Scientist: The target is the Cyanophage baseplate Pam3 plug gp18 domain-containing protein, possibly just one domain of it, and the starting design is an 85-residue minibinder.

Target: MQTIPLQAIPNQRFSVEIAGVDWIFTLKVANQTMFCDIERDGEVLITGIRLVANTPIIPYCYLKQGINLVFLTENDALPWYEEFTKTQSLVYWSNEDGSSANKGGD

Starting design: DLPYRMLNLFMMFADSPEDKAYLKKMYDTLRDLGVTEEEAAEFTKLYQAELIRKIKAAKTPNEGKKYAAKYYEDFLAFLKKRRAQ

Co-folded model of the target and the binder:
């Protein structure tokens, strides 16, 4: 599992190379709630998704490309930028990392 | 949904038929025991921070999965002790 470093600021845009592909994250605040846009290899995957705790960000696509993205929080607290350098982390992993890749048949 | 939210930390790692069967068993067990929001929230407040720290330090997704499975088993033990009083 890998941690994506975040700043404790309301809005940020940054890139991360994951499995040889450039991913671009935009984190932003609206109405006391955090949202995210995600681009991969120049293609927009999702825009304006509300951040939630301890759950894959892209529920319909979390097996797409084999990359899972999660905000890990304590006590199921909603992701909030002031906690990104304290108790909350953005993490990712591949389903192929230490697990069976034999999933296509069913 | 609050009583079953604790299963999210296992569910995010579940990727095999065996894992999905275990997740279903976890859900059925909590439902049959009639777990309340208060019981689940109490355990979460006391112990979820430690689980999150272990998952962050996990070297592989399978380590994280094992920590989440143990967390569920620890909840069952906690529940048994709490209800016996």
């Amino acid at each position: 599992m890998q941690t994506i470093p975040l700043q404790a600021i309301p809005n940020q845009r940054f890139s991360v190379e994951i499995a040889g592909v450039d991913w671009i994250f935009t984190l932003k605040v609206a109405n006391q709630t955090m949202f995210c846009d995600i681009e991969r290899d120049g293609e927009v995957l999702i825009t304006g998704i509300r951040l939630v705790a301890n759950t894959p960000i892209i529920p319909y696509c979390y097996l797409k490309q084999g990359i899972n993205l999660v905000f890990l929080t304590e006590n199921d607290a909603l992701p909030w930028y002031e906690e990104f350098t304290k108790t909350q982390s953005l993490v990712y992993w591949s389903n192929e990392d230490g697990s069976s890749a034999n999933k296509g048949g069913d | 949904d609050l009583p079953y939210r604790m299963l999210n930390l296992f569910m995010m790692f579940a990727d095999s038929p065996e894992d999905k069967a275990y997740l279903k068993k976890m859900y059925d067990t909590l439902r049959d025991l009639g777990v309340t929001e208060e019981e689940a929230a109490e355990f979460t407040k006391l112990y979820q921070a430690e689980l999150i720290r272990k998952i962050k330090a996990a070297k592989t997704p399978n380590e994280g999965k094992k920590y989440a499975a143990k967390y569920y088993e620890d909840f069952l033990a906690f529940l048994k002790k709490r209800r016996a009083q």

How does the binder sit?

Colleague: All the structures and outcomes here are computed predictions, not measurements. From binder helix 1, Leu9 rests on target Asn54, Met12 on target Pro56, Val70 and Trp93, and Phe13 on target Met1 and Trp93. Helix 3 runs past the target's Glu74 to Asp76 loop and reaches its Leu72, Ser89 and Met1. In helix 4, binder Pro61 meets target Trp93.

Scientist: What happens with the replacements K45P and A58E?

Colleague: The calculation strongly disfavors them and finds no reliable pose. Binder Lys45 only grazes target Asn75, and Ala58 only grazes target Met1. Proline may disrupt helix 3, though the two effects can't be separated.

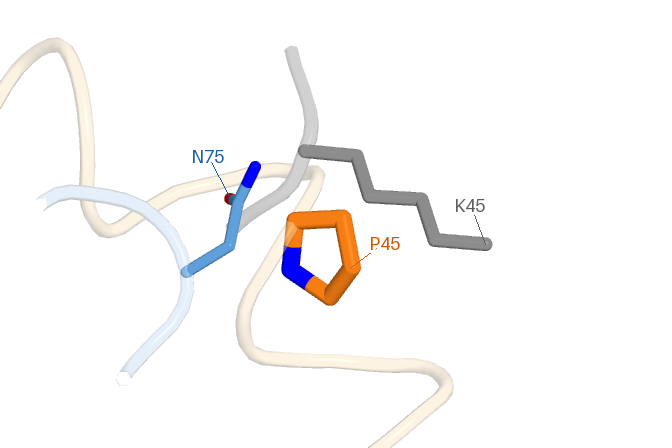
K45P near target Asn75, with the old side chain gray, the new one orange and target residues blue. Only one of the repeated predictions is pictured each time, with dashes for its possible hydrogen bonds; the discussion ignores those that don't recur across predictions.

Scientist: And D15S with K56D?

Colleague: Predicted affinity falls sharply, with no dependable pose. Binder Asp15 merely brushes target Asn95, but Lys56 lies against target Leu72 and Ser89 and hydrogen bonds to Ser89 and the Thr87 backbone. A short, negative aspartate probably can't replace that reach.

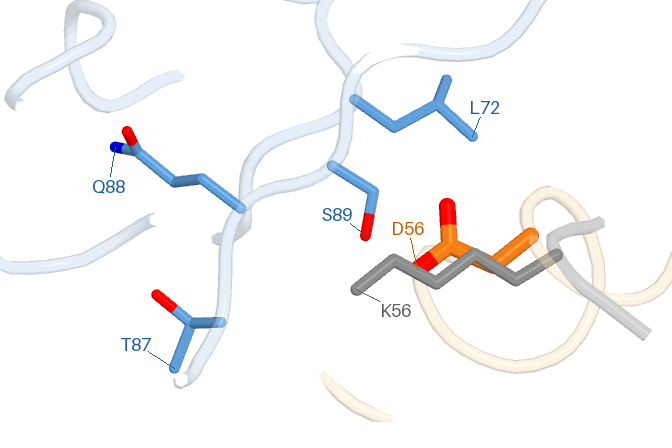
K56D overlaid on the earlier pose, with target Leu72, Thr87 and Ser89.

Scientist: How about F13V and I52V?

Colleague: The modelled interaction gets weaker, and the placement is uncertain. Binder Phe13 covers target Met1 and Trp93, while Ile52 covers target Leu72. Both replacements shrink hydrophobic side chains, so either could leave a gap.

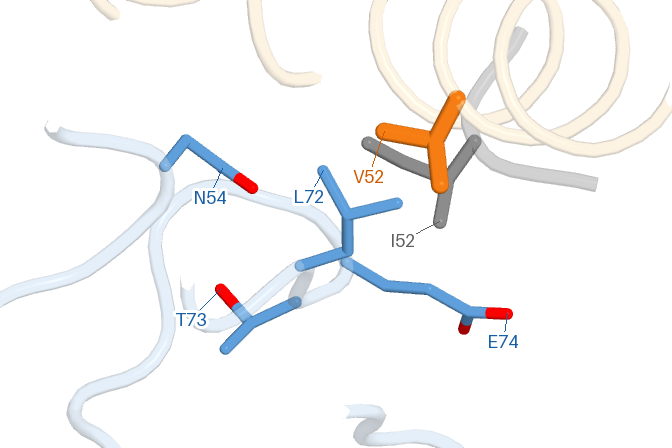
I52V beside target Asn54, Leu72 and Glu74.

Scientist: What does Q48R do?

Colleague: Predicted affinity is about unchanged. Binder Gln48 hydrogen bonds to target Asp76 and the backbone of Asn75 and Asp76. Arginine substitutes a salt bridge to Asp76, which also gains a hydrogen bond from binder Asn8, but binder Lys56 leaves target Leu72. It looks like an even trade, and Gln48 stays.

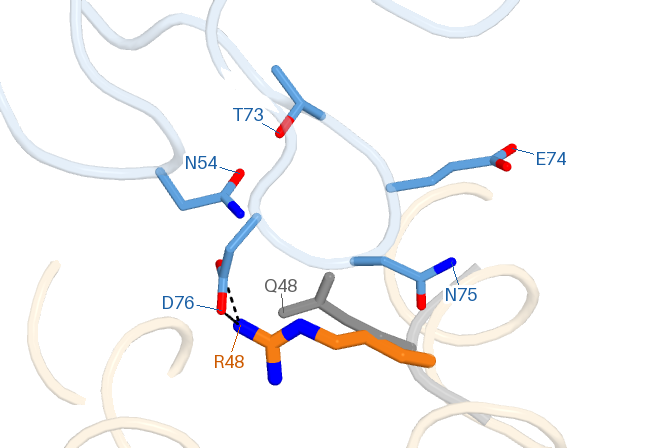
Q48R with target Glu74, Asn75 and Asp76.

Scientist: What about T44G with I55V?

Colleague: That candidate is disfavored by the calculation. Glycine gives up binder Thr44's contact with target Asn75, and valine hardly reaches target Met1, which Ile55 covers. The binder shifts, picking up contacts at target Pro56 and Asn54, while its Leu9 loses target Asn54 and its Met12 loses target Trp93.

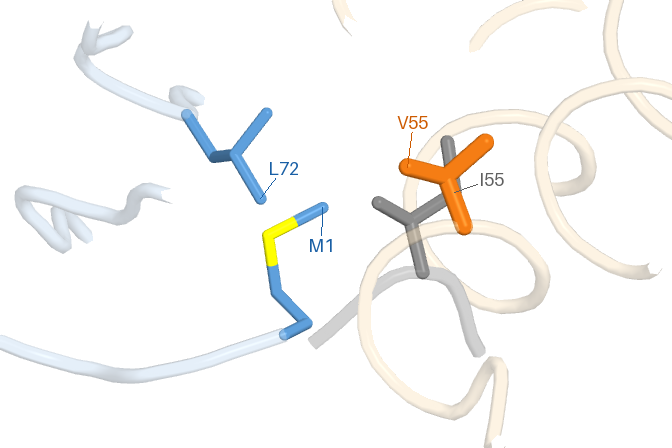
I55V near target Met1 and Leu72.

Scientist: And K56Y?

Colleague: The modelled interaction gets much weaker, and no pose is trustworthy. This isolates binder position 56. A rigid ring presumably can't copy the way lysine lies along target Leu72 while reaching Thr87 and Ser89.

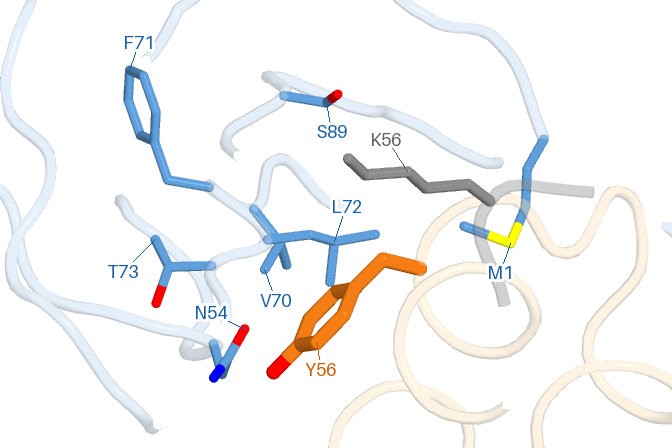
K56Y overlaid on the earlier pose, with target Val70, Leu72 and Ser89.

Scientist: How do I55R and N62H fare?

Colleague: Predicted affinity drops steeply, without a convincing pose. Binder Asn62 has no lasting target contact, so suspicion falls on putting charged arginine where Ile55 meets the target's hydrophobic Met1. That remains an inference.

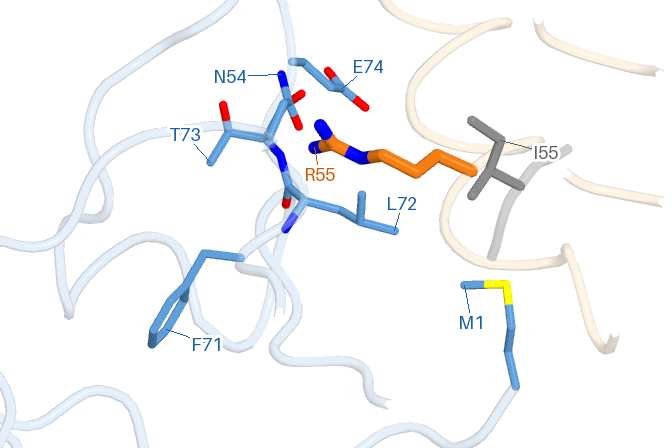
I55R overlaid on the earlier pose, with target Met1 and Leu72.

Scientist: Suppose I55V comes with R5Y?

Colleague: The pair is heavily disfavored by the calculation, and its pose is unresolved. Binder Arg5 only skims target Asp76, while Ile55 sits on target Met1. This fares worse than the earlier I55V candidate, so tyrosine may add a cost. The starting design is still the incumbent.

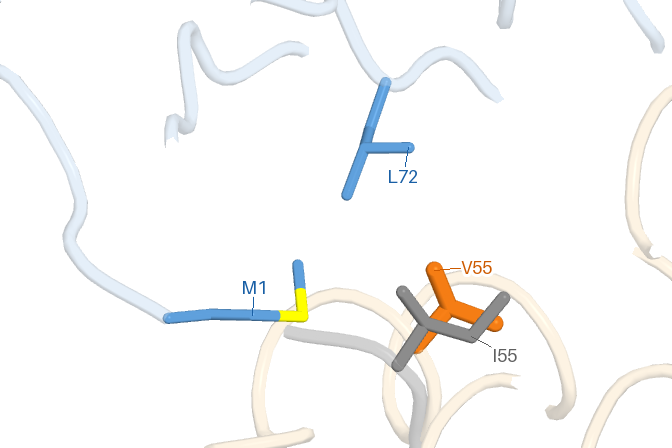
I55V overlaid on the earlier pose, with target Met1 and Leu72.

Scientist: What about P61I?

Colleague: Predicted affinity rises, and this becomes the incumbent. Both residues contact target Trp93 from binder helix 4, but isoleucine may offer the ring a better hydrophobic surface. The pose shifts: binder Arg5 forms a salt bridge with target Asp76, and binder Lys56 gains contact with target Met1 as Phe13 loses it.

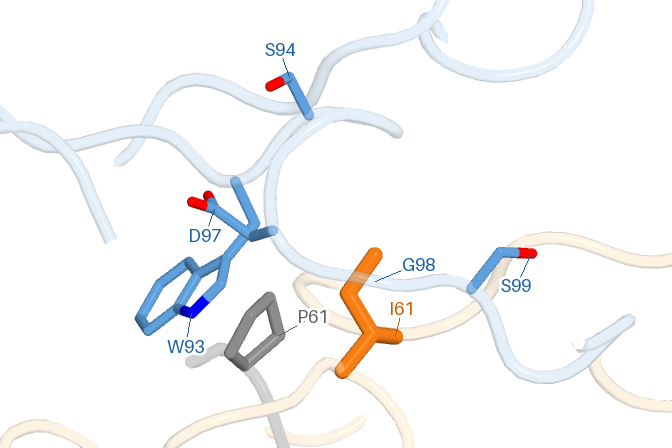
P61I beside target Trp93 and Asp97.

Scientist: With Ile61 in place, what does M11F do?

Colleague: The modelled interaction weakens greatly. Methionine and phenylalanine both rest on target Pro56 from binder helix 1. Binder Tyr4 and Asn8 gain contacts at target Thr55 and Asn54, respectively, but the Arg5 salt bridge and the Lys56 contact with target Met1 disappear. Perhaps the stiffer ring seats the helix less well.

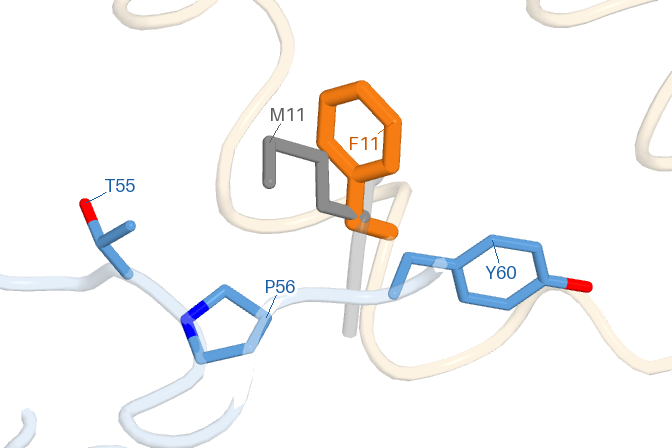
M11F with target Thr55, Pro56 and Tyr60.

Scientist: And D19R with L23V, in binder helix 2?

Colleague: Predicted affinity falls a long way. Neither residue at binder position 19 holds a target contact, but Leu23 leans on target Tyr60 and the shorter valine doesn't. Binder Ile52 gains target Leu72, while Lys56 loses target Met1. The lost packing may matter, as may the charge reversal.

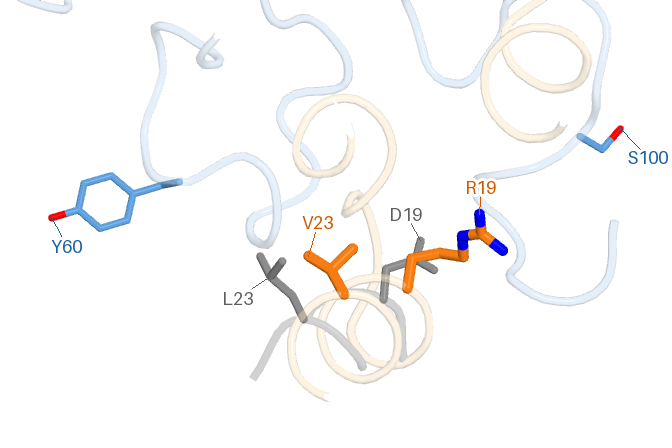
L23V and D19R, with target Tyr60 and Ser100.

Scientist: How about A14V and N62K?

Colleague: The calculation has no real preference, so neither is kept. Valine in the binder's loop reaches target Tyr60, while lysine loses Asn62's faint touch on target Ser99. Binder Asn8 gains target Asn54, but the Arg5 salt bridge goes, so the changes may cancel.

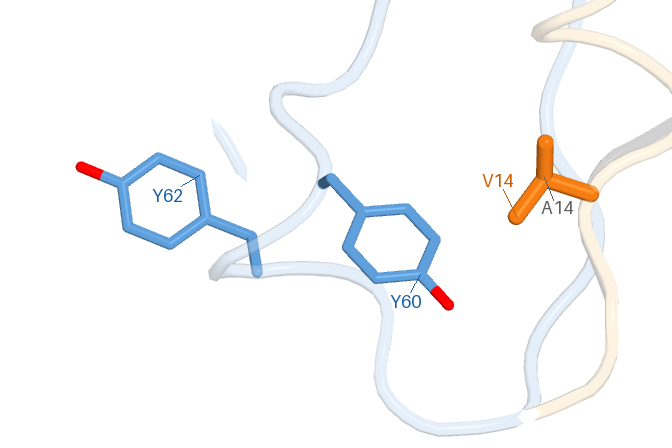
A14V near target Tyr60 and Tyr62.

Scientist: What of L9V with A14E?

Colleague: They are strongly disfavored by the calculation. Valine scarcely reaches target Asn54, where binder Leu9 fits, glutamate only brushes target Lys64, and the pose moves. Shortening position 9 is a plausible cause, but the new charge could contribute.

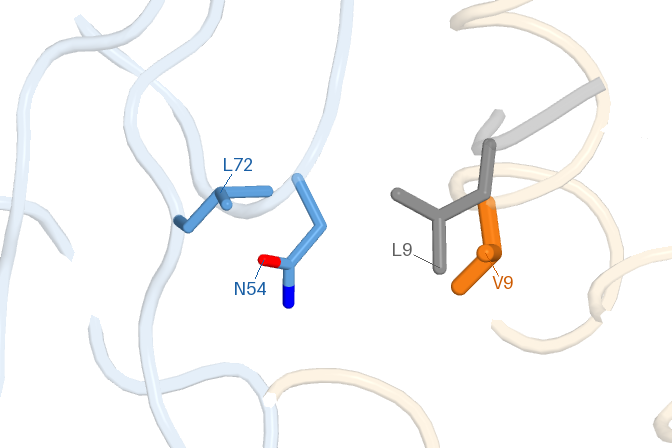
L9V beside target Asn54 and Leu72.

Scientist: And F13W?

Colleague: Predicted affinity falls markedly. Tryptophan keeps binder Phe13's contact with target Trp93 and adds Met1, but the binder moves. Its Ile52 and Ile61 gain target Leu72 and Asn95, while its Met11 leaves target Pro56 and its Lys56 leaves target Met1. The larger ring seems too bulky here.

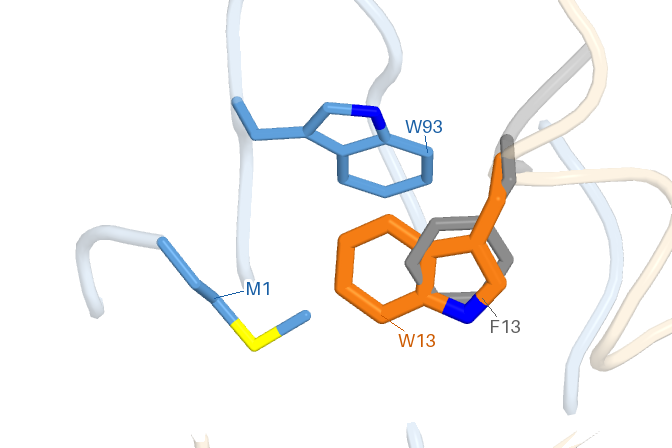
F13W with target Met1 and Trp93.

Scientist: What happens with T60K and K65Y?

Colleague: The modelled interaction becomes far weaker, with no credible pose. Binder Thr60, in a loop, just grazes target Asp97, and Lys65 in helix 4 has no stable target contact. The contacts don't explain this one.

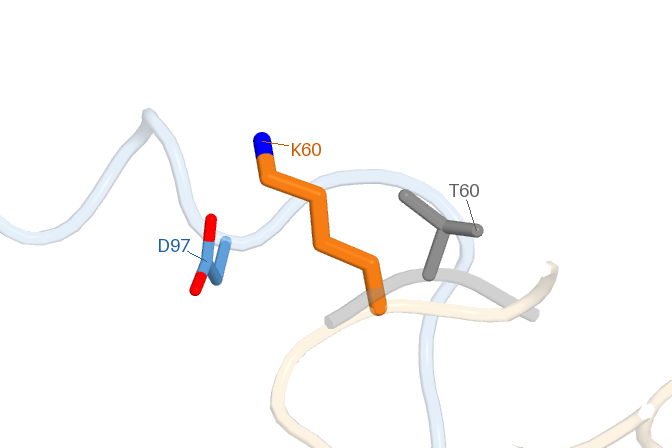
T60K near target Asp97.

Scientist: How about R5N with M12F?

Colleague: The calculation favors this candidate, which becomes the incumbent. Binder Met12 contacts target Val70 and Trp93, whereas phenylalanine spreads across Pro56, Leu69, Val70, Val91, Tyr92 and Trp93. Binder Ile52 also settles on target Leu72. Asparagine gives up Arg5's salt bridge and hardly touches target Asp76. Filling the hydrophobic patch is the likelier benefit, though neither replacement appears alone.

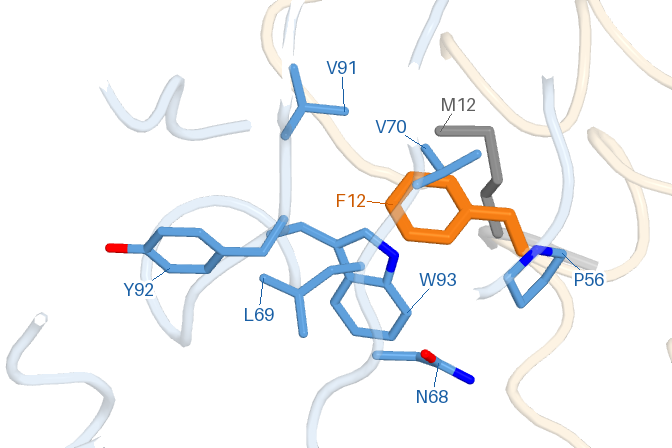
M12F among target Pro56, Leu69, Val70, Val91, Tyr92 and Trp93.

Scientist: What does A77E do?

Colleague: Predicted affinity holds about level. Neither residue engages the target from this part of binder helix 4, so Ala77 stays.

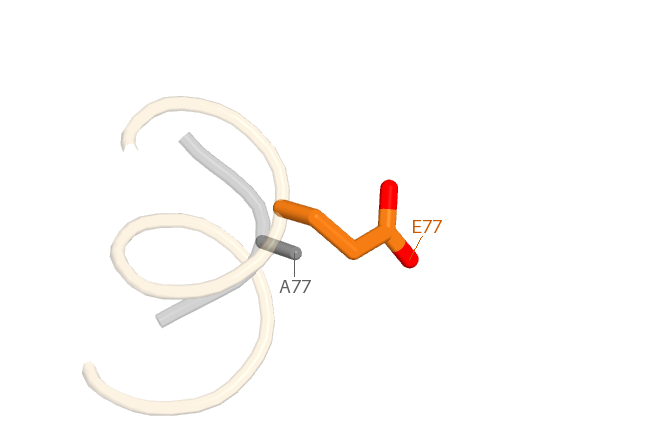
A77E, with no target residue close enough to draw.

Scientist: And N62D with G64A?

Colleague: The modelled interaction gets stronger, making this the incumbent. Neither binder position has a persistent target contact before or after. Elsewhere, binder Asn5 hydrogen bonds to target Asp76, Phe13 regains target Met1, and Asp15 meets target Trp93. The effect may be indirect: alanine suits a helix better than glycine, and aspartate can stabilize a helix's start.

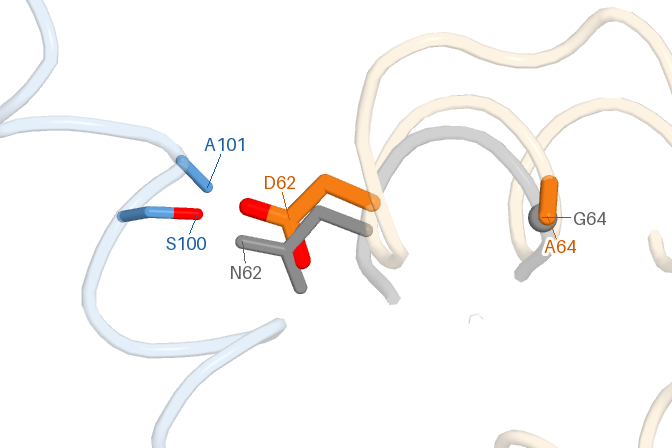
N62D and G64A near target Ser100 and Ala101.

Scientist: What about D15N with K56G?

Colleague: Predicted affinity declines sharply. Asparagine preserves binder Asp15's contact with target Trp93, but glycine loses Lys56's hold on target Leu72 and only skims Met1, and the pose shifts. Removing lysine is the likelier cause, given the other replacements there.

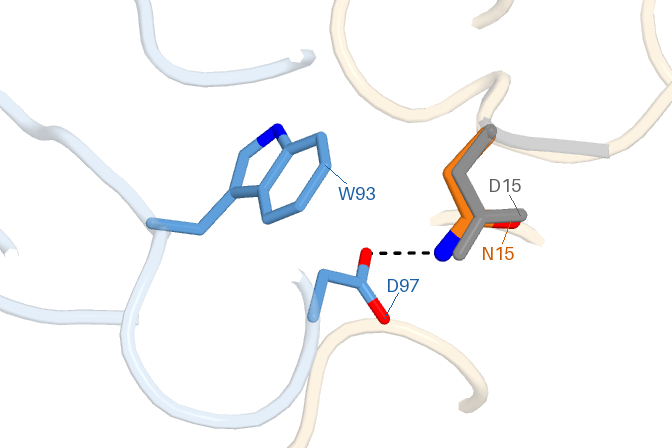
D15N beside target Trp93 and Asp97.

Scientist: Which design is best overall?

Colleague: The incumbent carrying R5N, M12F, P61I, N62D and G64A. Its predicted affinity is far above the starting design's, and its modelled interface is confident.

Final design: DLPYNMLNLFMFFADSPEDKAYLKKMYDTLRDLGVTEEEAAEFTKLYQAELIRKIKAAKTIDEAKKYAAKYYEDFLAFLKKRRAQ

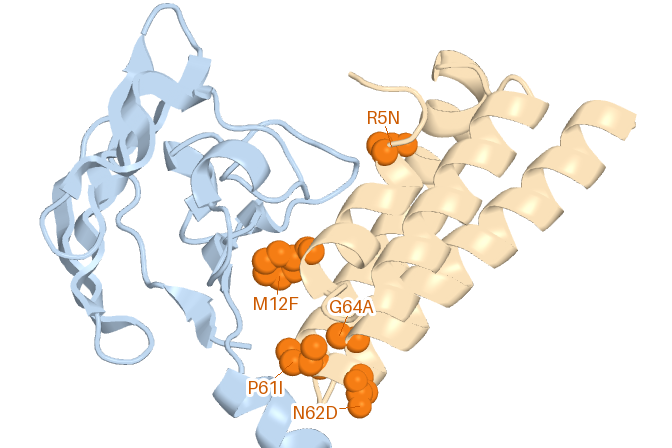
The final complex, target pale blue and binder pale orange, with side chains that differ from the start as orange spheres.

Scientist: So what does this target want from a binder?

Colleague: The predictions favor well-fitted hydrophobic side chains around target Trp93, Val70 and Met1: phenylalanine at binder positions 12 and 13, and isoleucine at 55 and 61. Binder Met11 covers target Pro56, Leu9 covers target Asn54, and Ile52 and the long, flexible Lys56 cover target Leu72.

At the polar edge, they favor hydrogen-bonding side chains. Binder Asn5 and Gln48 engage target Asp76, Asn8 engages target Thr55, and Thr44 rests on target Asn75 and Asp76. A salt bridge there seems optional. Behind the interface, they favor Asp62 and Ala64 together, possibly for steadying helix 4.

They argue against larger rings at binder positions 11 and 13, and against replacing Lys56. Less certainly, since these replacements come in pairs, they discourage shortening Leu9, Phe13, Leu23, Ile52 or Ile55, putting a charge at 55, or placing proline within helix 3.